User: The target is a bacterial addiction module antidote protein of the HigA family.

Target sequence: MSRPAVHPGKILAGELLQLGVSPTELSRLINVPPNRITQIIHGRRNITGDTALRLGHWFRNSAQFWLNLQSAYDISLAEEKAGDEIEKLPVRGDPANTSESPHQRRKMGGGR

Starting nanobody, numbered sequentially rather than by an antibody scheme: EVQLVESGGGLVQPGGSLRLSCAASGRTPDINVMAWYRQAPGKGRELVAGIILIAGIDYADSVKGRFTISRDNAKNTLYLQMNSLRPEDTAVYYCAARKLRGTDRDYFAESYFDYWGQGTLVTVSS

The two are predicted to dock like this:
Amino acid sequence: MSRPAVHPGKILAGELLQLGVSPTELSRLINVPPNRITQIIHGRRNITGDTALRLGHWFRNSAQFWLNLQSAYDISLAEEKAGDEIEKLPVRGDPANTSESPHQRRKMGGGR
Amino acid sequence: EVQLVESGGGLVQPGGSLRLSCAASGRTPDINVMAWYRQAPGKGRELVAGIILIAGIDYADSVKGRFTISRDNAKNTLYLQMNSLRPEDTAVYYCAARKLRGTDRDYFAESYFDYWGQGTLVTVSS
């Protein structure tokens, strides 16, 4: 069973706790409104490119790290909500999803 | 370009404790996901514990409450504190490391790890 990705705010909150830095203090250090950091930490706000750049700079890692966390969370959440439904949707080029026999697939736009 | 070297394995009695270390060297700034795996004789390799940065932690159910993973980014060192050891914890323990990807569905899937240590043997026996 797959384990869903955690919201990036949980990772951020854990890092700040280990460093002894409050969300308010971080918001001042990276020049963003305090509620942006608080909302991210509580999972109510996504990390965007601007926030990721500011976090990557301050943490001395990368914007890409924070965006990767956000991307993994977004996909995991979507899979939890609709994954079974999506897996049943047709895929491009699957002969089982056309009204034609496999032998009639040599030109996809023609036989229907 | 990342080298991982484990240490701290050995022979210990049931109920005892060990602390494993994994020293990372080379191009470590790109490494943000690390884990301990173990492989018992005749078995496949399994996740023991994983960590994202220093606080994104997860454990295998079989070790929860007994093992503690931690990471010291300043020293580029990963640790596994193993308490209340049991004979079934006997295995070769491996350190693994990688860069997080945006398409990861399971942060600690074995196939995602790019760098592996040589392993350190832990034997729990009376």

Model: Every structure and binding outcome here comes from a computational prediction, not a measurement.

User: What does L53N+G102M do to the nanobody?

Model: It is predicted to impair binding. In the starting template, binder Leu53 in CDR2 rests against target Ile11, Glu15 and Phe65, while the backbone of Gly102 in CDR3 hydrogen-bonds to target Asn68, Ser71 and Ala72. The mutant cannot be placed reliably, so its contacts are unknown, and neither edit can be singled out.

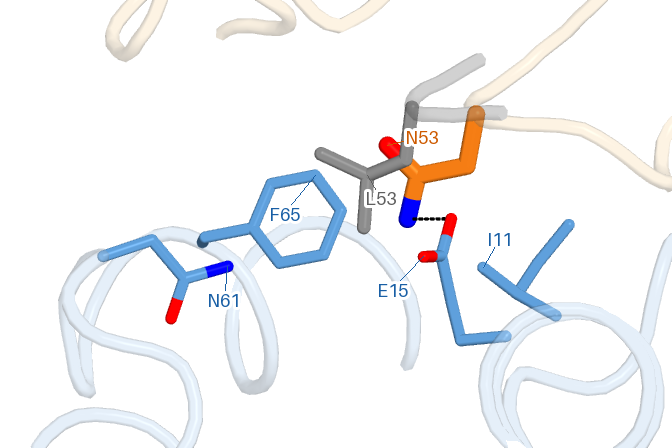
L53N near target Ile11, Glu15 and Phe65, with the old side chain gray, the new one orange and target residues blue. These views use one predicted model apiece and draw its polar contacts as dashes; the description keeps to bonds found in a majority of the models.

User: How about R105N?

Model: Predicted binding is about the same, so the template stays. Binder Arg105 in CDR3 forms a salt bridge with target Glu79. Asparagine hydrogen-bonds to that glutamate instead and touches target Ile75, which may compensate.

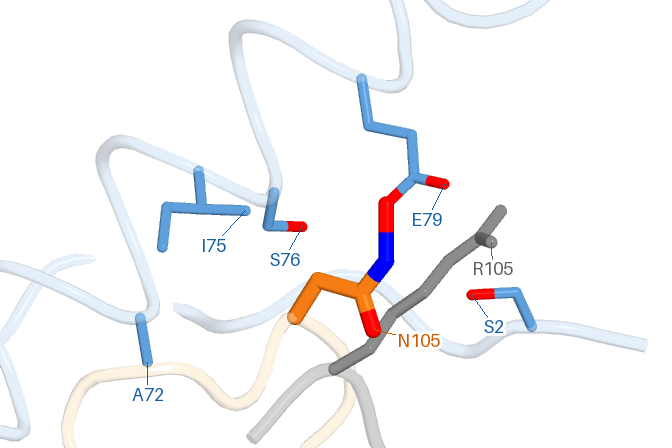
R105N with target Ile75 and Glu79.

User: And Y107F?

Model: The mutant comes out level in the prediction and is not kept. Binder Tyr107 in CDR3 lies against target Ala5, Leu69 and Ala72, whereas phenylalanine retains only Ala72. The hydroxyl appears dispensable.

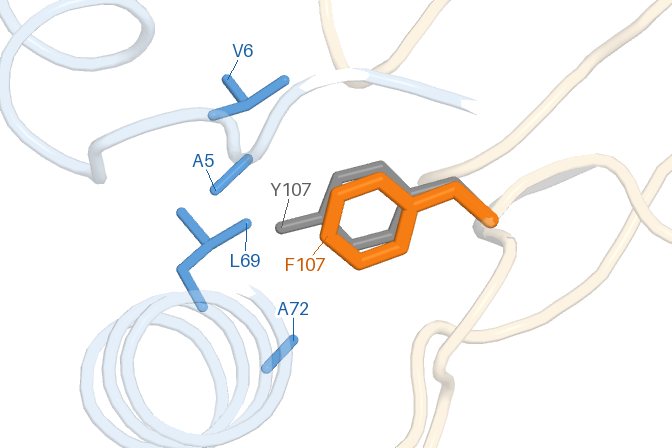
Y107F with target Ala5, Leu69 and Ala72.

User: What happens with A55S?

Model: The modelled interaction gets stronger, and this becomes the template. Binder Ala55 in CDR2 simply touches target Gly14. Serine keeps that contact and adds hydrogen bonds to target Glu15 and the Ile11 backbone, probably because it supplies a polar group with little extra bulk.

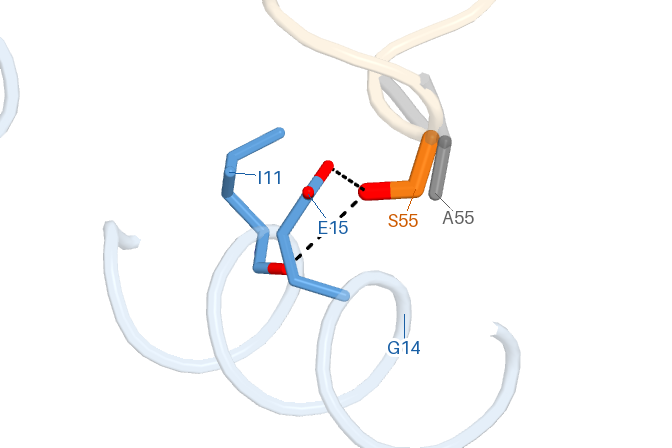
A55S with target Ile11, Gly14 and Glu15.

User: What about L53G+G102P?

Model: The calculation disfavors it, so both edits are dropped. In the template, binder Leu53 meets target Glu15 and Phe65, and Gly102 bonds to target Asn68, Ser71 and Ala72. No dependable binding arrangement emerges for the mutant. Glycine removes a hydrophobic side chain and proline removes a backbone hydrogen-bond donor, so either could be responsible.

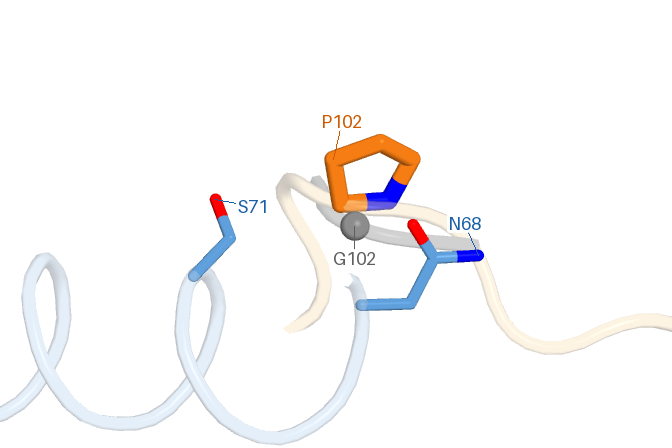
G102P with target Asn68 and Ser71.

User: How does L100V fare?

Model: It is predicted to bind more tightly and is carried forward. Like leucine, binder Val100 in CDR3 contacts target Phe65, Asn68 and Leu69, with a backbone hydrogen bond to Asn68. Elsewhere, binder Leu53 now reaches target Trp66, and Ser55 engages target Glu15 more closely. The shorter side chain may let CDR2 settle in.

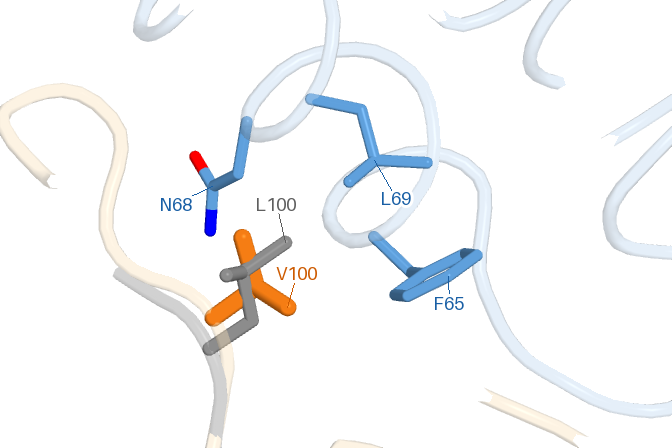
L100V with target Phe65, Asn68 and Leu69.

User: And R105S?

Model: This mutant comes out behind in the prediction, so arginine stays. Serine touches target Ser76 but gives up the salt bridge to Glu79, and binder Ser55 fits less closely against target Glu15. Unlike asparagine, serine seems too short to reach Glu79.

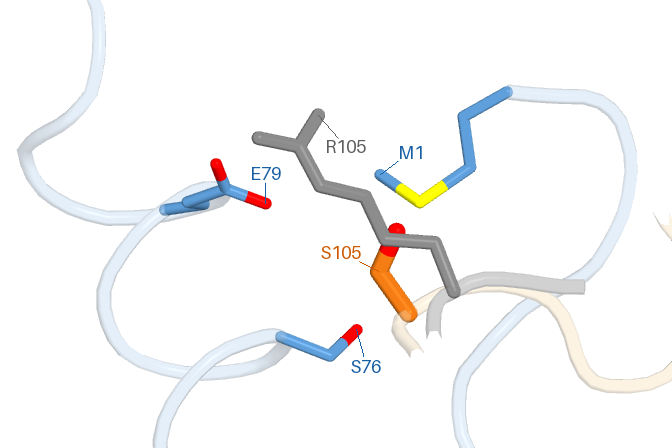
R105S with target Ser76 and Glu79.

User: What does Y107N do?

Model: The modelled interaction gets much weaker, and the edit is discarded. The binder's ring no longer covers target Ala5 and Leu69, and a bond between the backbones of Asn107 and target Arg3 appears instead. Since phenylalanine is tolerated, a large aromatic surface is probably what matters.

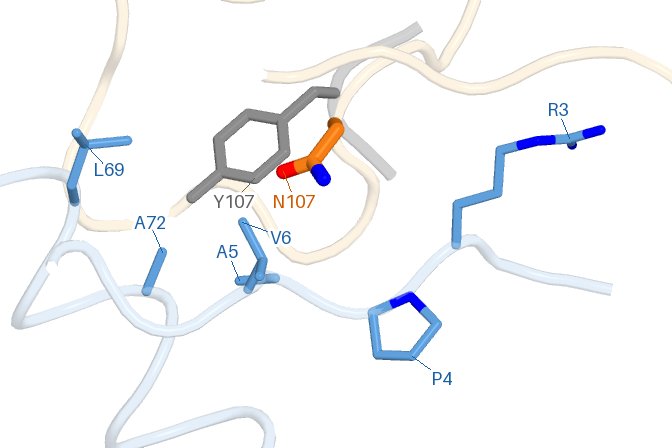
Y107N with target Arg3, Ala5 and Leu69.

User: What about G56Y?

Model: It is favored by the calculation and joins the template. Binder Gly56 in CDR2 only grazes target Ile11 and Glu15. Tyrosine lies against target Val6 and Ile11, plausibly burying hydrophobic surface that glycine leaves open. Binder Arg105 also picks up contact with target Ser76.

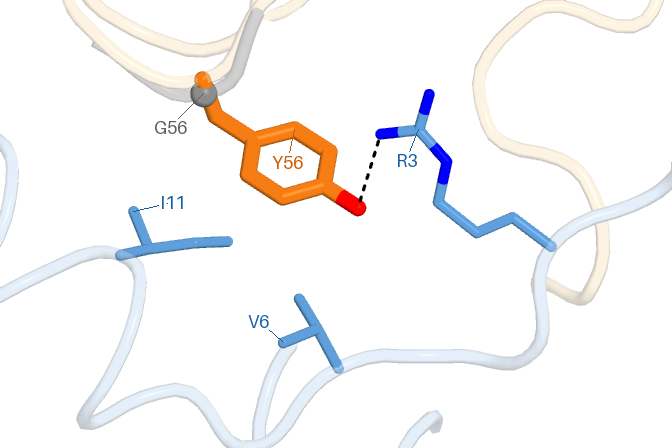
G56Y with target Val6 and Ile11.

User: How does G102N compare?

Model: It is predicted to bind more weakly, so glycine remains. Binder Asn102 keeps the backbone bond to target Ala72 and touches Asn68, but loses the bond to Ser71. Added contacts from binder Arg105 to target Glu79 and binder Tyr107 to target Ala5 apparently fall short of compensating. A side chain may be awkward where the loop runs so close to the target helix.

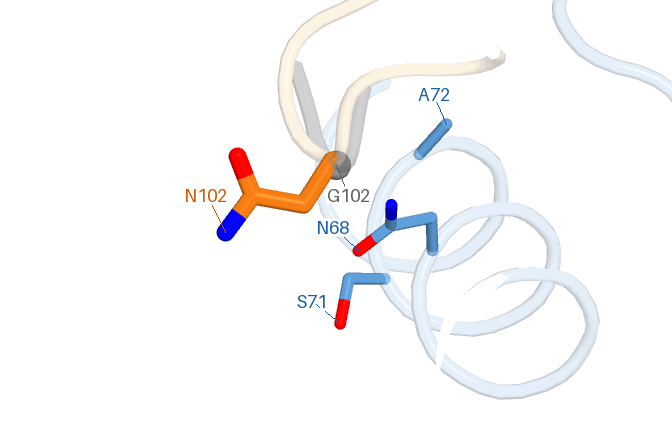
G102N with target Asn68, Ser71 and Ala72.

User: And R105K?

Model: The calculation has no real preference, leaving the template unchanged. Lysine loses arginine's contact with target Ser76 but preserves the salt bridge to Glu79, which suggests that either positive side chain serves.

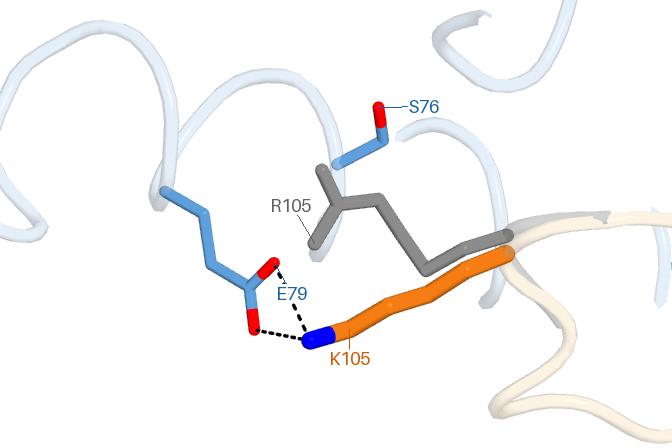
R105K with target Ser76 and Glu79.

User: What happens with I52H+V100A?

Model: The pair comes out far behind in the prediction and is dropped. Binder Ile52 in CDR2 touches target Ile11 and Phe65; histidine keeps Phe65, loses Ile11 and hydrogen-bonds to target Asn61. Binder Ala100 also meets Asn61, abandoning valine's contacts with target Phe65, Asn68 and Leu69.

The nanobody shifts, bringing its Asp30 and Asn32 to target Arg60 and breaking their respective contacts with target Ser62 and Phe65. Reduced hydrophobic bulk may unseat it, though the two edits' effects cannot be separated.

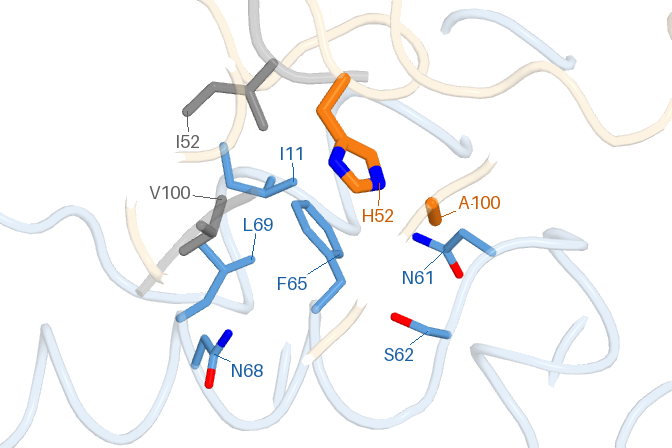
I52H+V100A with target Ile11, Asn61, Phe65, Asn68 and Leu69.

User: How about S55Y?

Model: It is predicted to impair binding severely, so serine stays. Tyrosine still touches target Gly14 and Glu15 and reaches Gln18, but all of serine's hydrogen bonds to Glu15 vanish. The bulky ring probably holds its hydroxyl too far out to replace them.

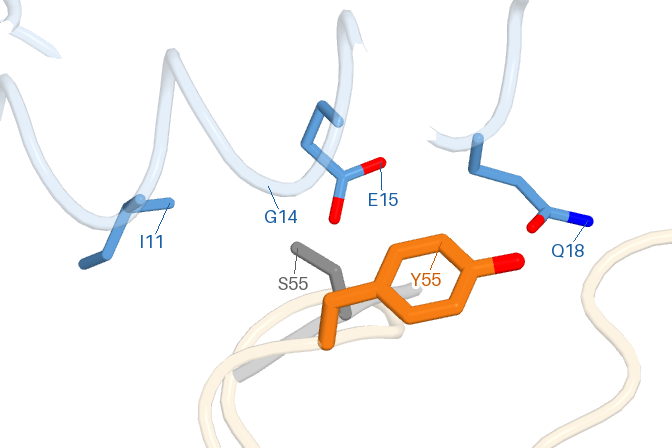
S55Y with target Gly14, Glu15 and Gln18.

User: What does R105G do?

Model: The modelled interaction weakens, and the template keeps arginine. Glycine loses the salt bridge to target Glu79 and merely brushes Arg3, Ala5 and Ala72. Despite some new contacts elsewhere, binder Val100 leaves target Leu69, and Gly102 loses its bonds to target Ser71 and Ala72. The link to Glu79 may help steady CDR3.

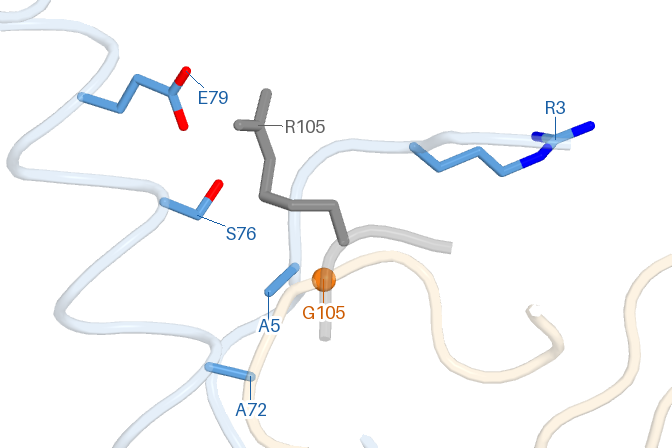
R105G with target Ala72, Ser76 and Glu79.

User: And N32D+Y112D?

Model: This mutant comes out ahead in the prediction and becomes the template. Binder residue 32 in CDR1 touches target Phe65 before and after, while residue 112 in CDR3 has no consistent target contact in either form. Binder Asp30 loses its hydrogen bond to target Ser62. These contacts do not explain the gain, and neither edit can take the credit alone.

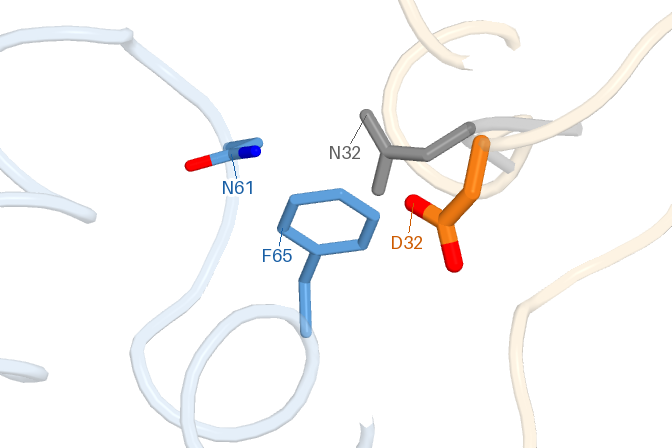
N32D with target Asn61 and Phe65.

User: How does L53V fare?

Model: Weaker binding is predicted, so leucine is retained. Binder Val53 still meets target Glu15 and Phe65 but no longer touches Trp66. Leucine's extra length seems necessary to reach that ring.

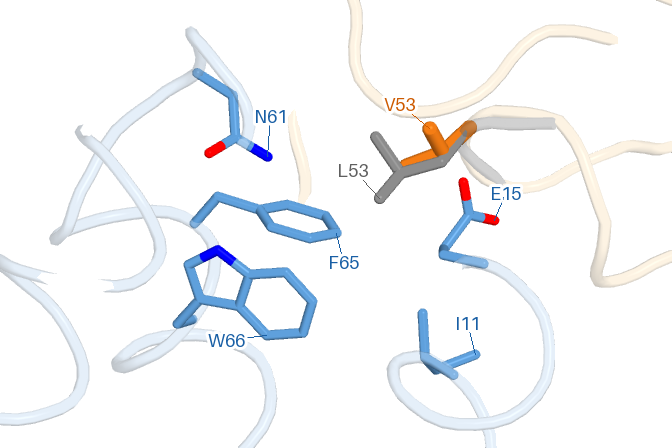
L53V with target Glu15, Phe65 and Trp66.

User: What about D58S+G102L?

Model: It is strongly disfavored by the calculation and is not adopted. Binder residue 58 has no lasting target contact in either template or mutant. Binder Leu102 keeps glycine's backbone bonds to target Ser71 and Ala72 and adds contact with Asn68, while binder Arg105 gains a bond to the backbone of target Ser76. The contacts leave the loss unexplained. Strain at position 102 would fit the G102N result, but D58S may contribute.

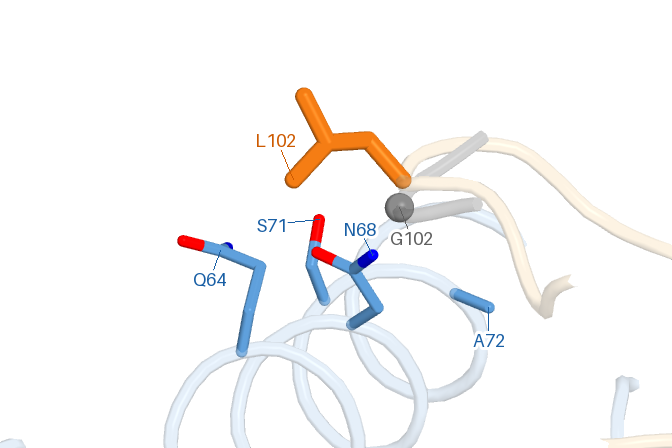
G102L with target Asn68, Ser71 and Ala72.

User: Which design is best overall?

Model: The template carrying N32D+A55S+G56Y+L100V+Y112D. It is predicted to bind far more tightly than the starting nanobody, and its interface is modelled with confidence.

Its sequence: EVQLVESGGGLVQPGGSLRLSCAASGRTPDIDVMAWYRQAPGKGRELVAGIILISYIDYADSVKGRFTISRDNAKNTLYLQMNSLRPEDTAVYYCAARKVRGTDRDYFAESDFDYWGQGTLVTVSS

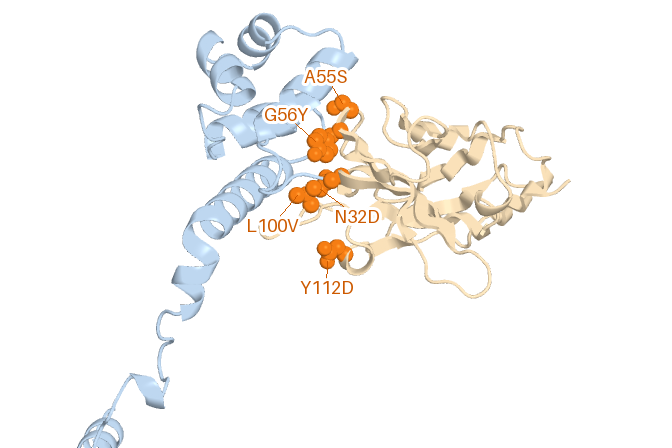
The whole final complex, with the target pale blue, the binder pale orange and side chains that differ from the start as orange spheres.

User: What does this target want from a binder?

Model: The predictions favor hydrophobic cover over target Ile11, Phe65, Trp66 and Leu69, supplied by binder Ile52, Leu53 and Val100. Size matters locally, with leucine preferred over valine at 53 and the reverse at 100. Aromatic rings suit the flanks: tyrosine at binder position 56, against target Val6, Lys10 and Ile11, and tyrosine or phenylalanine at 107.

For polar contacts, they favor a small hydrogen-bonding serine at binder position 55, which joins the Ile54 backbone in holding target Glu15. Binder position 102 does best as glycine, its backbone bonded to target Ser71 and Ala72. Position 105 needs to reach target Glu79, as arginine, lysine and asparagine do. Aspartates at binder positions 32 and 112 are favored together, for unclear reasons.

On the binder, the predictions argue against a bulky ring at 55, a side chain at 102, serine or glycine at 105, losing the ring at 107, and combining histidine at 52 with alanine at 100.